The binder covers a mixed surface on its target, a regulator of ribonuclease activity B domain-containing protein from Bacillales: an exposed strand edge, a helix bearing hydrophobic side chains, and an acidic loop. All structures and binding effects described here are computed, and none has been measured.

Target sequence: MKFPKDEDGKILSMLYREGLNFKKPHNIDFYVAVPDEKNGEAMIKALADNGYKFMMEYDDDVEEWTCFGSIKMHLKHNEITAVQKKLDAIVKPLGGYADGWGVMTE

Starting minibinder, 65 residues: MRERYFVFNPSPRMRERLLRALRRRGLEALAARLASFPPDDTNLVLRFDEDGNIVGVYTPEEMEQ

Co-folded model of the target and the binder:
């Protein structure tokens, strides 16, 4: 199976080599960068208004807010890239930006 | 039961945050591994035990073996 050679494609290639079943959906964790608590709260609401259930946690180890959400979807490059673009567009007016994704495997 | 792995492509910001977190938790061997990875290698694999503790940090190349 071939994947694009961008950053998203590199992750997908790795997941394929690890034996994940691409024919079923997986929980994909998406991240957005948060400029501060107040804008993070606004981002959560804006994401929810667009159908994205995200949450925010304060990470004591780095003293920063972390904003993330899980979406159960198939491991398809175009769909993952589209979610990142949508998240970025939603949070950019509030000082945020799409900050990557990952998958927890077994 | 298999150990759990998290596969992602951290931004430079998130990579620095991970490094700080490992050091703050006293995980100096893992922090040293992360710090030694090439700066243009953006993909990482974190290995977790059943309790959710980070017990490994790898590059994709290391996972191919």
């Amino acid at each position: 199976m071939k994947f694009p050679k961008d950053e998203d494609g590199k992750i997908l290639s790795m997941l394929y080599r690890e034996g994940l079943n691409f024919k079923k959906p997986h929980n994909i964790d998406f991240y957005v960068a948060v400029p501060d608590e107040k804008n993070g709260e606004a981002m959560i609401k804006a994401l929810a208004d667009n159908g994205y259930k995200f949450m925010m946690e304060y990470d004591d180890d780095v003293e920063e807010w972390t904003c993330f959400g899980s979406i159960k979807m198939h491991l398809k490059h175009n769909e993952i890239t589209a979610v990142q673009k949508k998240l970025d567009a939603i949070v950019k007016p509030l000082g945020g930006y799409a900050d990557g994704w990952g998958v927890m495997t077994e | 039961m298999r150990e759990r792995y998290f596969v992602f492509n951290p931004s430079p910001r998130m990579r620095e945050r991970l490094l700080r977190a490992l050091r703050r938790r006293g995980l100096e061997a893992l922090a040293a591994r992360l710090a030694s990875f090439p700066p243009d290698d953006t993909n990482l694999v974190l290995r977790f035990d059943e309790d959710g503790n980070i017990v490994g940090v790898y590059t994709p190349e290391e996972m191919e073996q």

## Variant 1

The swaps are F6->Y + R13->H + M63->V. Binder F6 lies against target D29, Y31 and G102 through M104, R13 forms salt bridges with target E64 and D99, and M63 touches target M14.

The variant comes out far ahead in the prediction and becomes the current lead. Y6 adds hydrogen bonds to target D29 and Y31, H13 hydrogen-bonds to both acids, and V63 keeps the methionine contact. Binder N9 also gains bonds to target D8 and the W101 backbone. Tyrosine's hydroxyl plausibly suits its polar neighbours, but no swap can be credited alone.

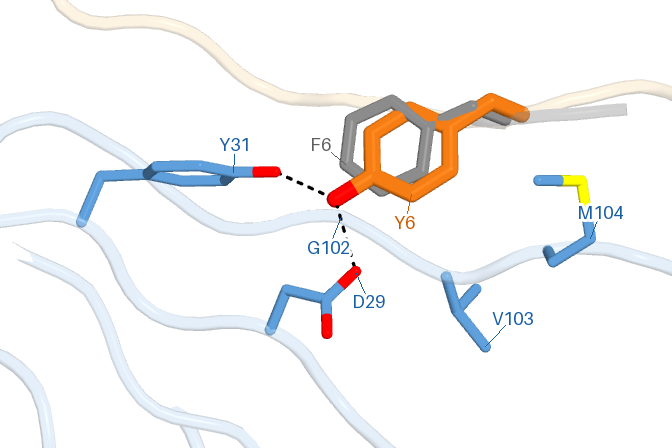
F6->Y beside target D29, Y31 and M104, with the old side chain gray, the new one orange and target residues blue. Here and below, any dashes link polar atoms that lie close in one sampled model; the description keeps to bonds found in a majority of the models.

## Variant 2

P10->N replaces a binder proline that only grazes target D99 and G100. The prediction puts it far behind. N10 finds no lasting partner, and binder S11 loses its backbone bond to target D99, suggesting that proline's rigidity holds its neighbours in place.

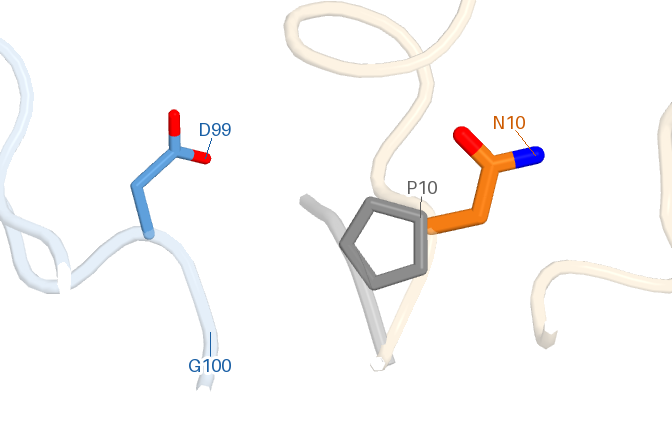
P10->N near target D99 and G100.

## Variant 3

A21->W enlarges a binder helix residue at the fringe of target D61 and V62. It comes out level with the current lead. Tryptophan touches both and hydrogen-bonds to D61, but apparently gains little against this acidic loop.

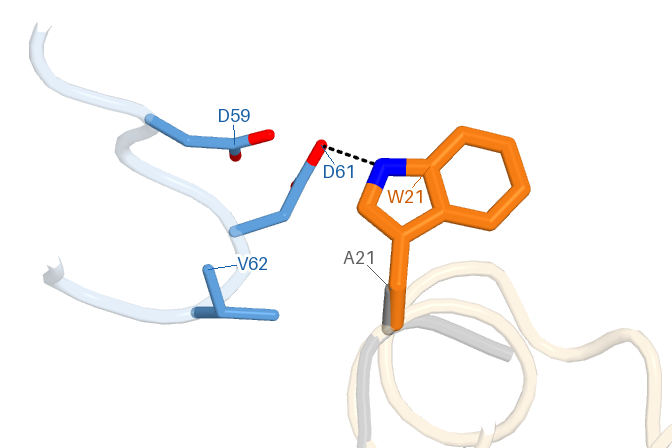
A21->W with target D59, D61 and V62.

## Variant 4

Next is V7->I + R17->Q + E64->K. Binder V7 nestles against target I11, M14 and L15, binder R17 bonds to target D59 and T66, and binder E64 pairs with target R17.

This set falls far behind in the prediction. Both salt bridges disappear, I7 trades target I11 for T105, and binder S11 loses its bonds to the target backbone. Crowding along the strand or the charge changes could be responsible.

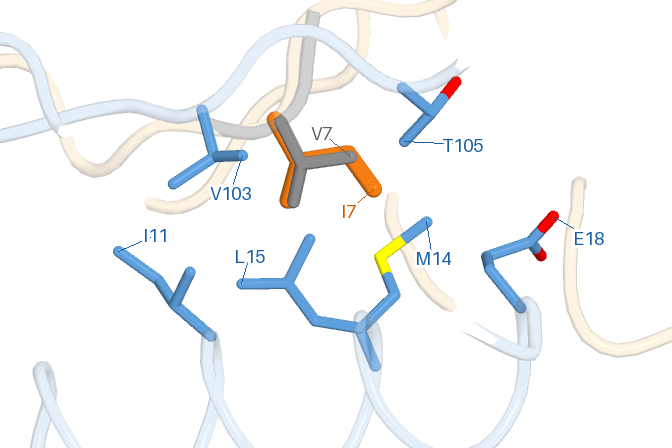
V7->I among target I11, M14, L15 and T105.

## Variant 5

R17->V removes the binder arginine that reaches target D59, V62 and T66. The predicted result is about even. Valine keeps only the V62 contact, so the arginine's salt bridge and hydrogen bond seem dispensable.

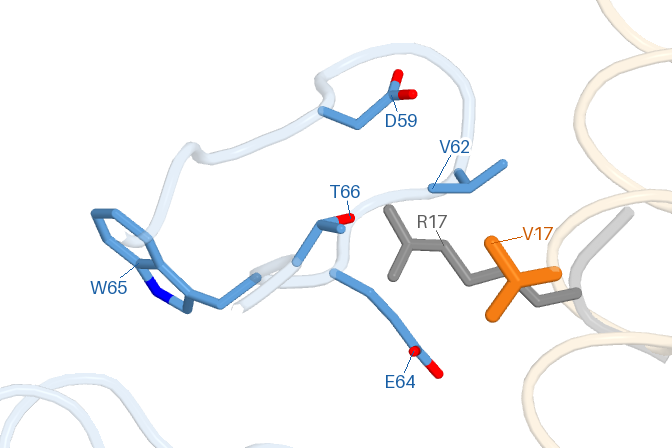
R17->V facing target D59, V62 and T66.

## Variant 6

E64->Y changes a binder loop residue that touches target M14 and pairs with target R17. The prediction hardly moves. Tyrosine rests on target E18 instead, implying that the salt bridge is minor or easily offset.

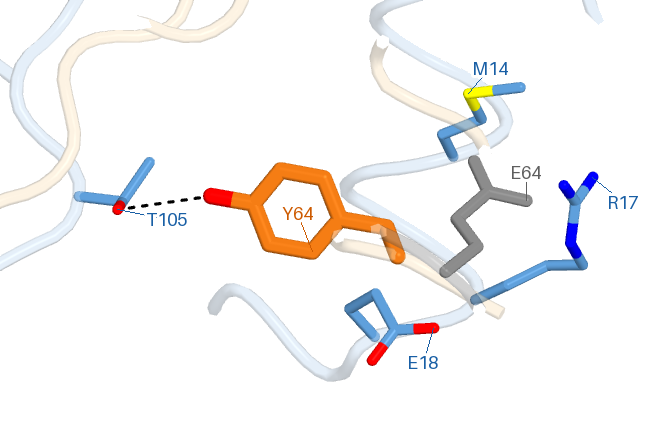
E64->Y near target M14, R17 and E18.

## Variant 7

F8->Y adds a hydroxyl to a binder ring that leans on target Y31. It lands far behind in the prediction. Y8 keeps that contact and adds target W101, but binder S11 and H13 each lose some contact with target D99. The site may have no room for a polar tip.

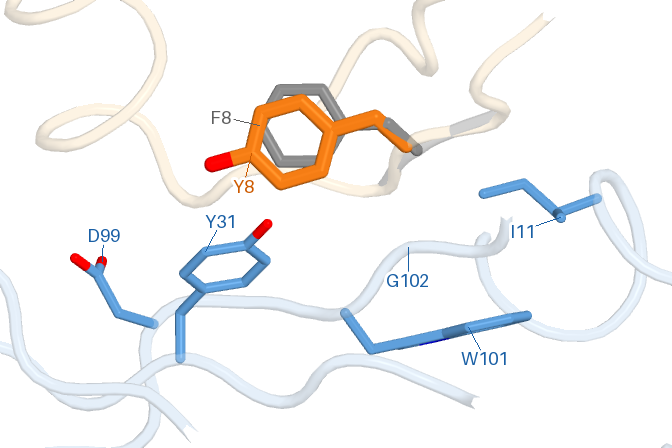
F8->Y among target Y31, D99 and W101.

## Variant 8

F8->N exchanges the same ring, beside target Y31, for a small amide. This too comes out far behind. N8 loses Y31 and only brushes target I11, W101 and G102, so phenylalanine's nonpolar bulk probably matters.

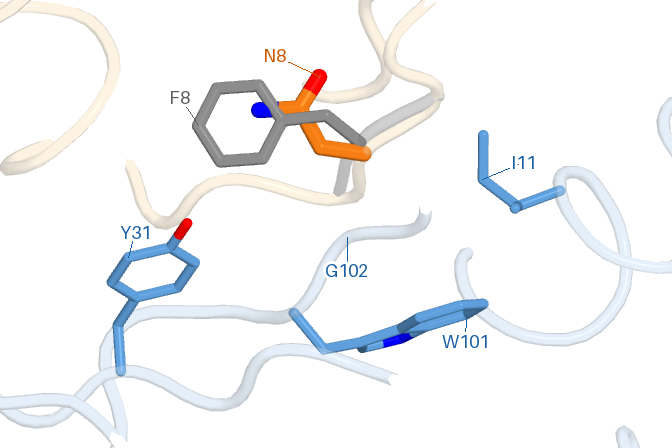
F8->N with target I11, Y31, W101 and G102.

## Variant 9

R2->T alters a binder loop residue with no stable target partner in the current lead. The two designs are roughly tied in the prediction. Threonine also makes no steady contact, consistent with a position outside the interface.

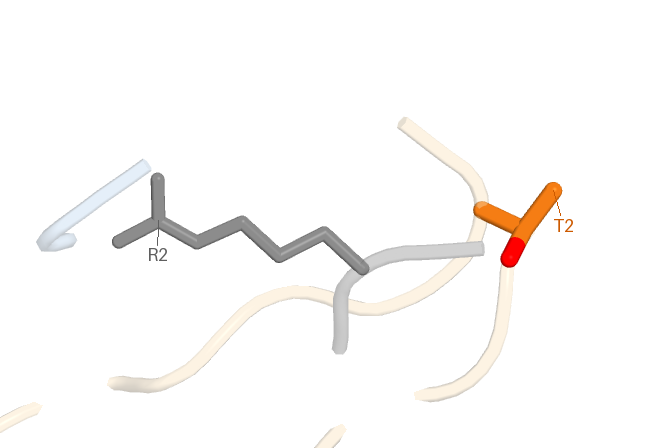
R2->T, with the old binder laid onto the new pose and no target residue near enough to draw.

## Variant 10

Y5->T shrinks a binder strand residue whose backbone bonds to target T105. It finishes level. The bonds persist, likely because they do not rely on the side chain.

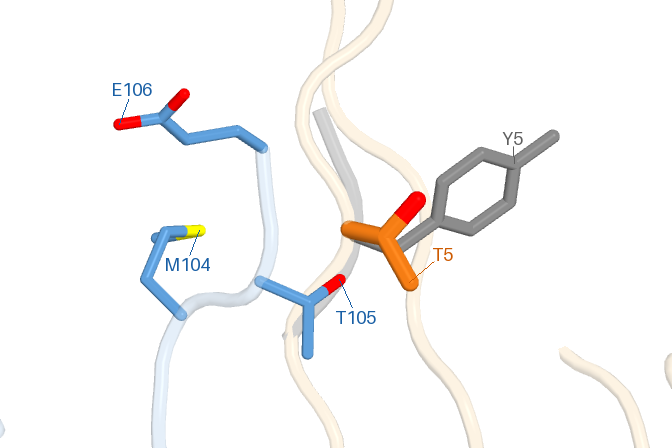
Y5->T alongside target M104, T105 and E106.

## Variant 11

N9->I replaces a binder asparagine that hydrogen-bonds to target D8 and pairs backbones with target W101. In the prediction it drops far behind. Isoleucine keeps the pairing and touches target I11, but that apparently cannot make up for the lost polar bond.

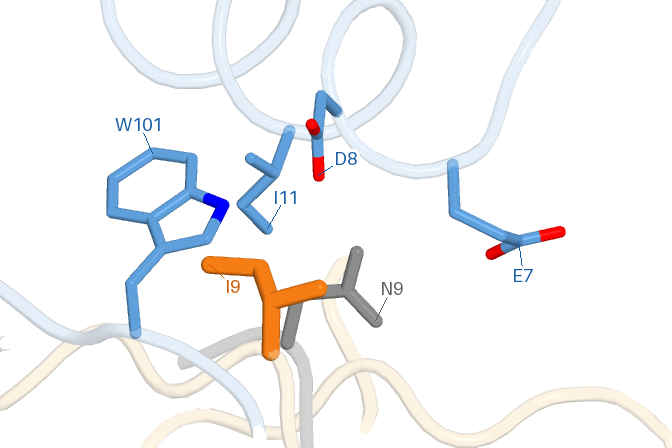
N9->I near target D8, I11 and W101.

## Variant 12

Y5->F + F8->I + N9->E changes binder strand residues that contact target T105, Y31 and D8, respectively. The combination comes out behind. F5 preserves the backbone bonds, I8 leaves target Y31 for G102, and E9 makes new hydrogen bonds but brings negative charge close to target D8. Repulsion and the missing ring may both contribute.

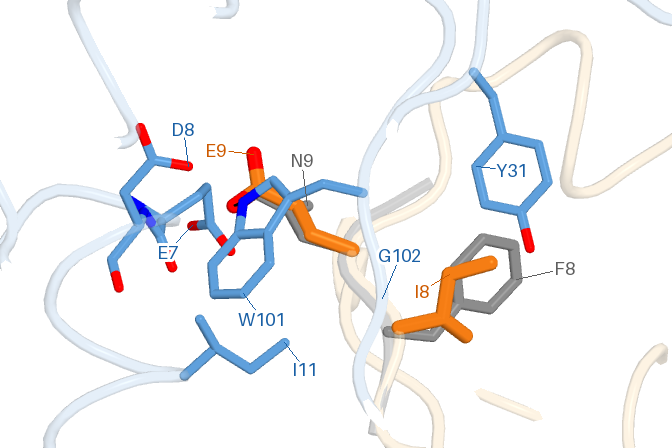
F8->I + N9->E with target D8, Y31, W101 and G102.

## Variant 13

This variant combines R2->H + S11->H + R17->Q. Binder R2 has no steady partner, S11 makes several hydrogen bonds to target D99, and binder R17 reaches target D59, V62 and T66.

The prediction places it behind. H2 skims target E106, and Q17 bonds to target E64. H11 reaches target A98 and keeps the backbone pairing with D99, but loses serine's other bonds there. That loss is a plausible cause, though it is not isolated.

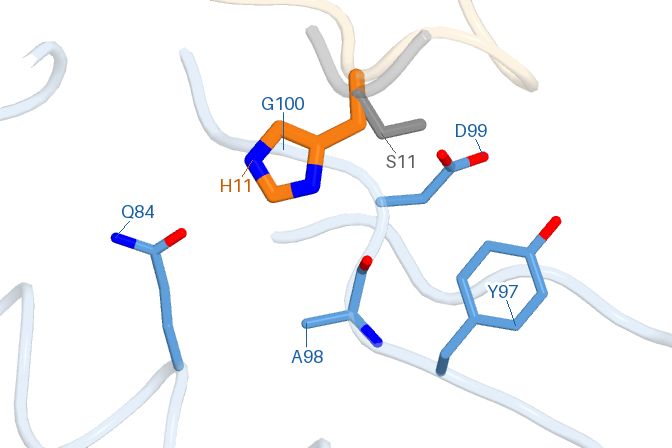
S11->H beside target A98, D99 and G100.

## Variant 14

N9->D turns the binder amide bonded to target D8 into an acid of similar size. It comes out behind the current lead. D9 still pairs with target W101 and bonds to the D8 backbone, but the two nearby carboxylates probably repel.

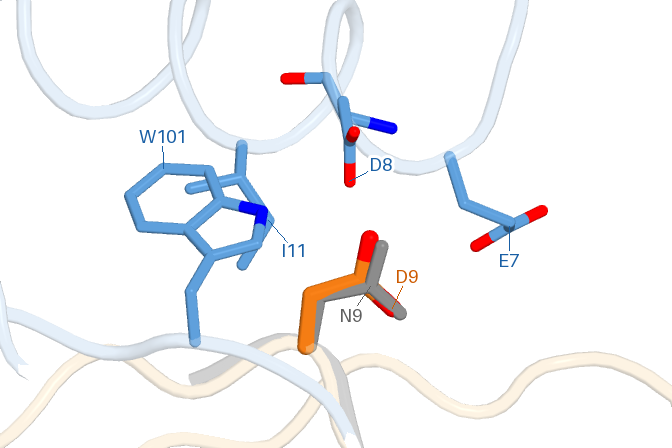
N9->D near target E7, D8 and W101.

## Variant 15

F48->W enlarges a ring on the binder's second strand that scarcely reaches target M104. The predicted standing is essentially unchanged. Tryptophan makes fuller contact with M104, which seems to add little.

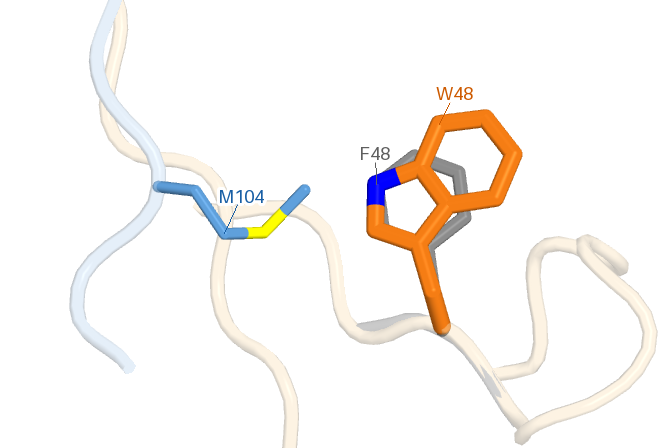
F48->W next to target M104.

## Variant 16

N43->A trims a binder loop residue that hydrogen-bonds to target E7 and touches target I11. It comes out ahead in the prediction and becomes the current lead. Alanine sits against both and bonds to E7 through its backbone. Binder D41 gains a salt bridge with target K10, while binder E64 loses one with target R17. The smaller side chain may let the loop settle against the target helix.

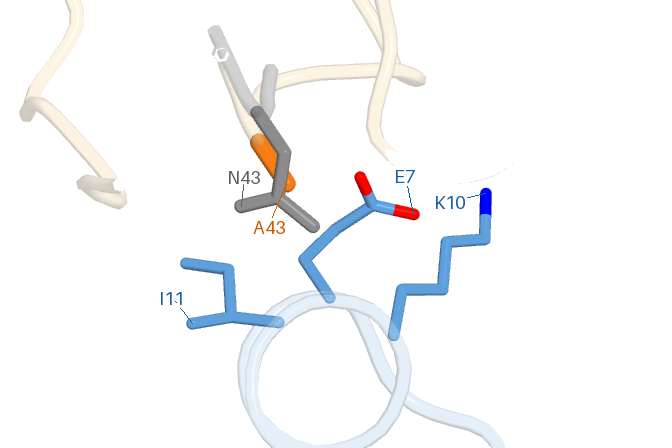
N43->A against target E7, K10 and I11.

## Variant 17

The swaps are Y5->L + R17->Q + R20->A. In the current lead, binder Y5 touches target M14 and T105, while binder R17 and R20 form salt bridges with target D59 and E64, respectively.

The variant ends up far behind in the prediction. L5 keeps its backbone bonds but loses target M14, Q17 hydrogen-bonds to target E64, and A20 hardly reaches target V62. Removing two positive charges beside the acidic loop may be costly, though the swaps' effects cannot be separated.

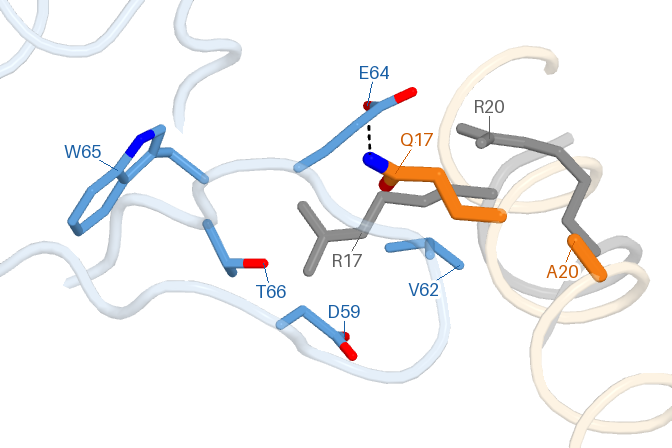
R17->Q + R20->A facing target D59, V62, E64 and T66.

## What this target wants

The best design carries F6->Y + R13->H + N43->A + M63->V. It comes out far ahead of the start, with a confidently predicted interface.

Final sequence: MRERYYVFNPSPHMRERLLRALRRRGLEALAARLASFPPDDTALVLRFDEDGNIVGVYTPEEVEQ

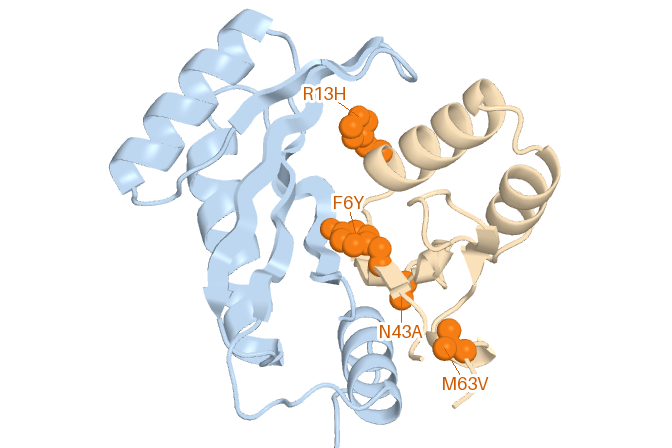
The final complex, with the target pale blue, the binder pale orange and side chains that differ from the start as orange spheres.

The predictions favor a binder strand that pairs through positions 5, 7, 9 and 11 with the backbone of target T105, V103, W101 and D99. Along it, single swaps support phenylalanine at 8, a neutral amide at 9 and proline at 10. Tyrosine at 6, valine at 7, serine at 11 and histidine at 13 belong to the favored arrangement, but are tested only in combinations.

On either side, the predictions favor a small residue at binder position 43 against the target helix, and possibly some positive charge facing the acidic loop, although binder R17 alone can give way to valine. Binder positions 2, 5, 21, 48 and 64 tolerate the single swaps tried without clear gain. The changes they disfavor are a polar side chain at 8, an acid or a branched hydrophobic residue at 9, and asparagine in place of the proline at 10.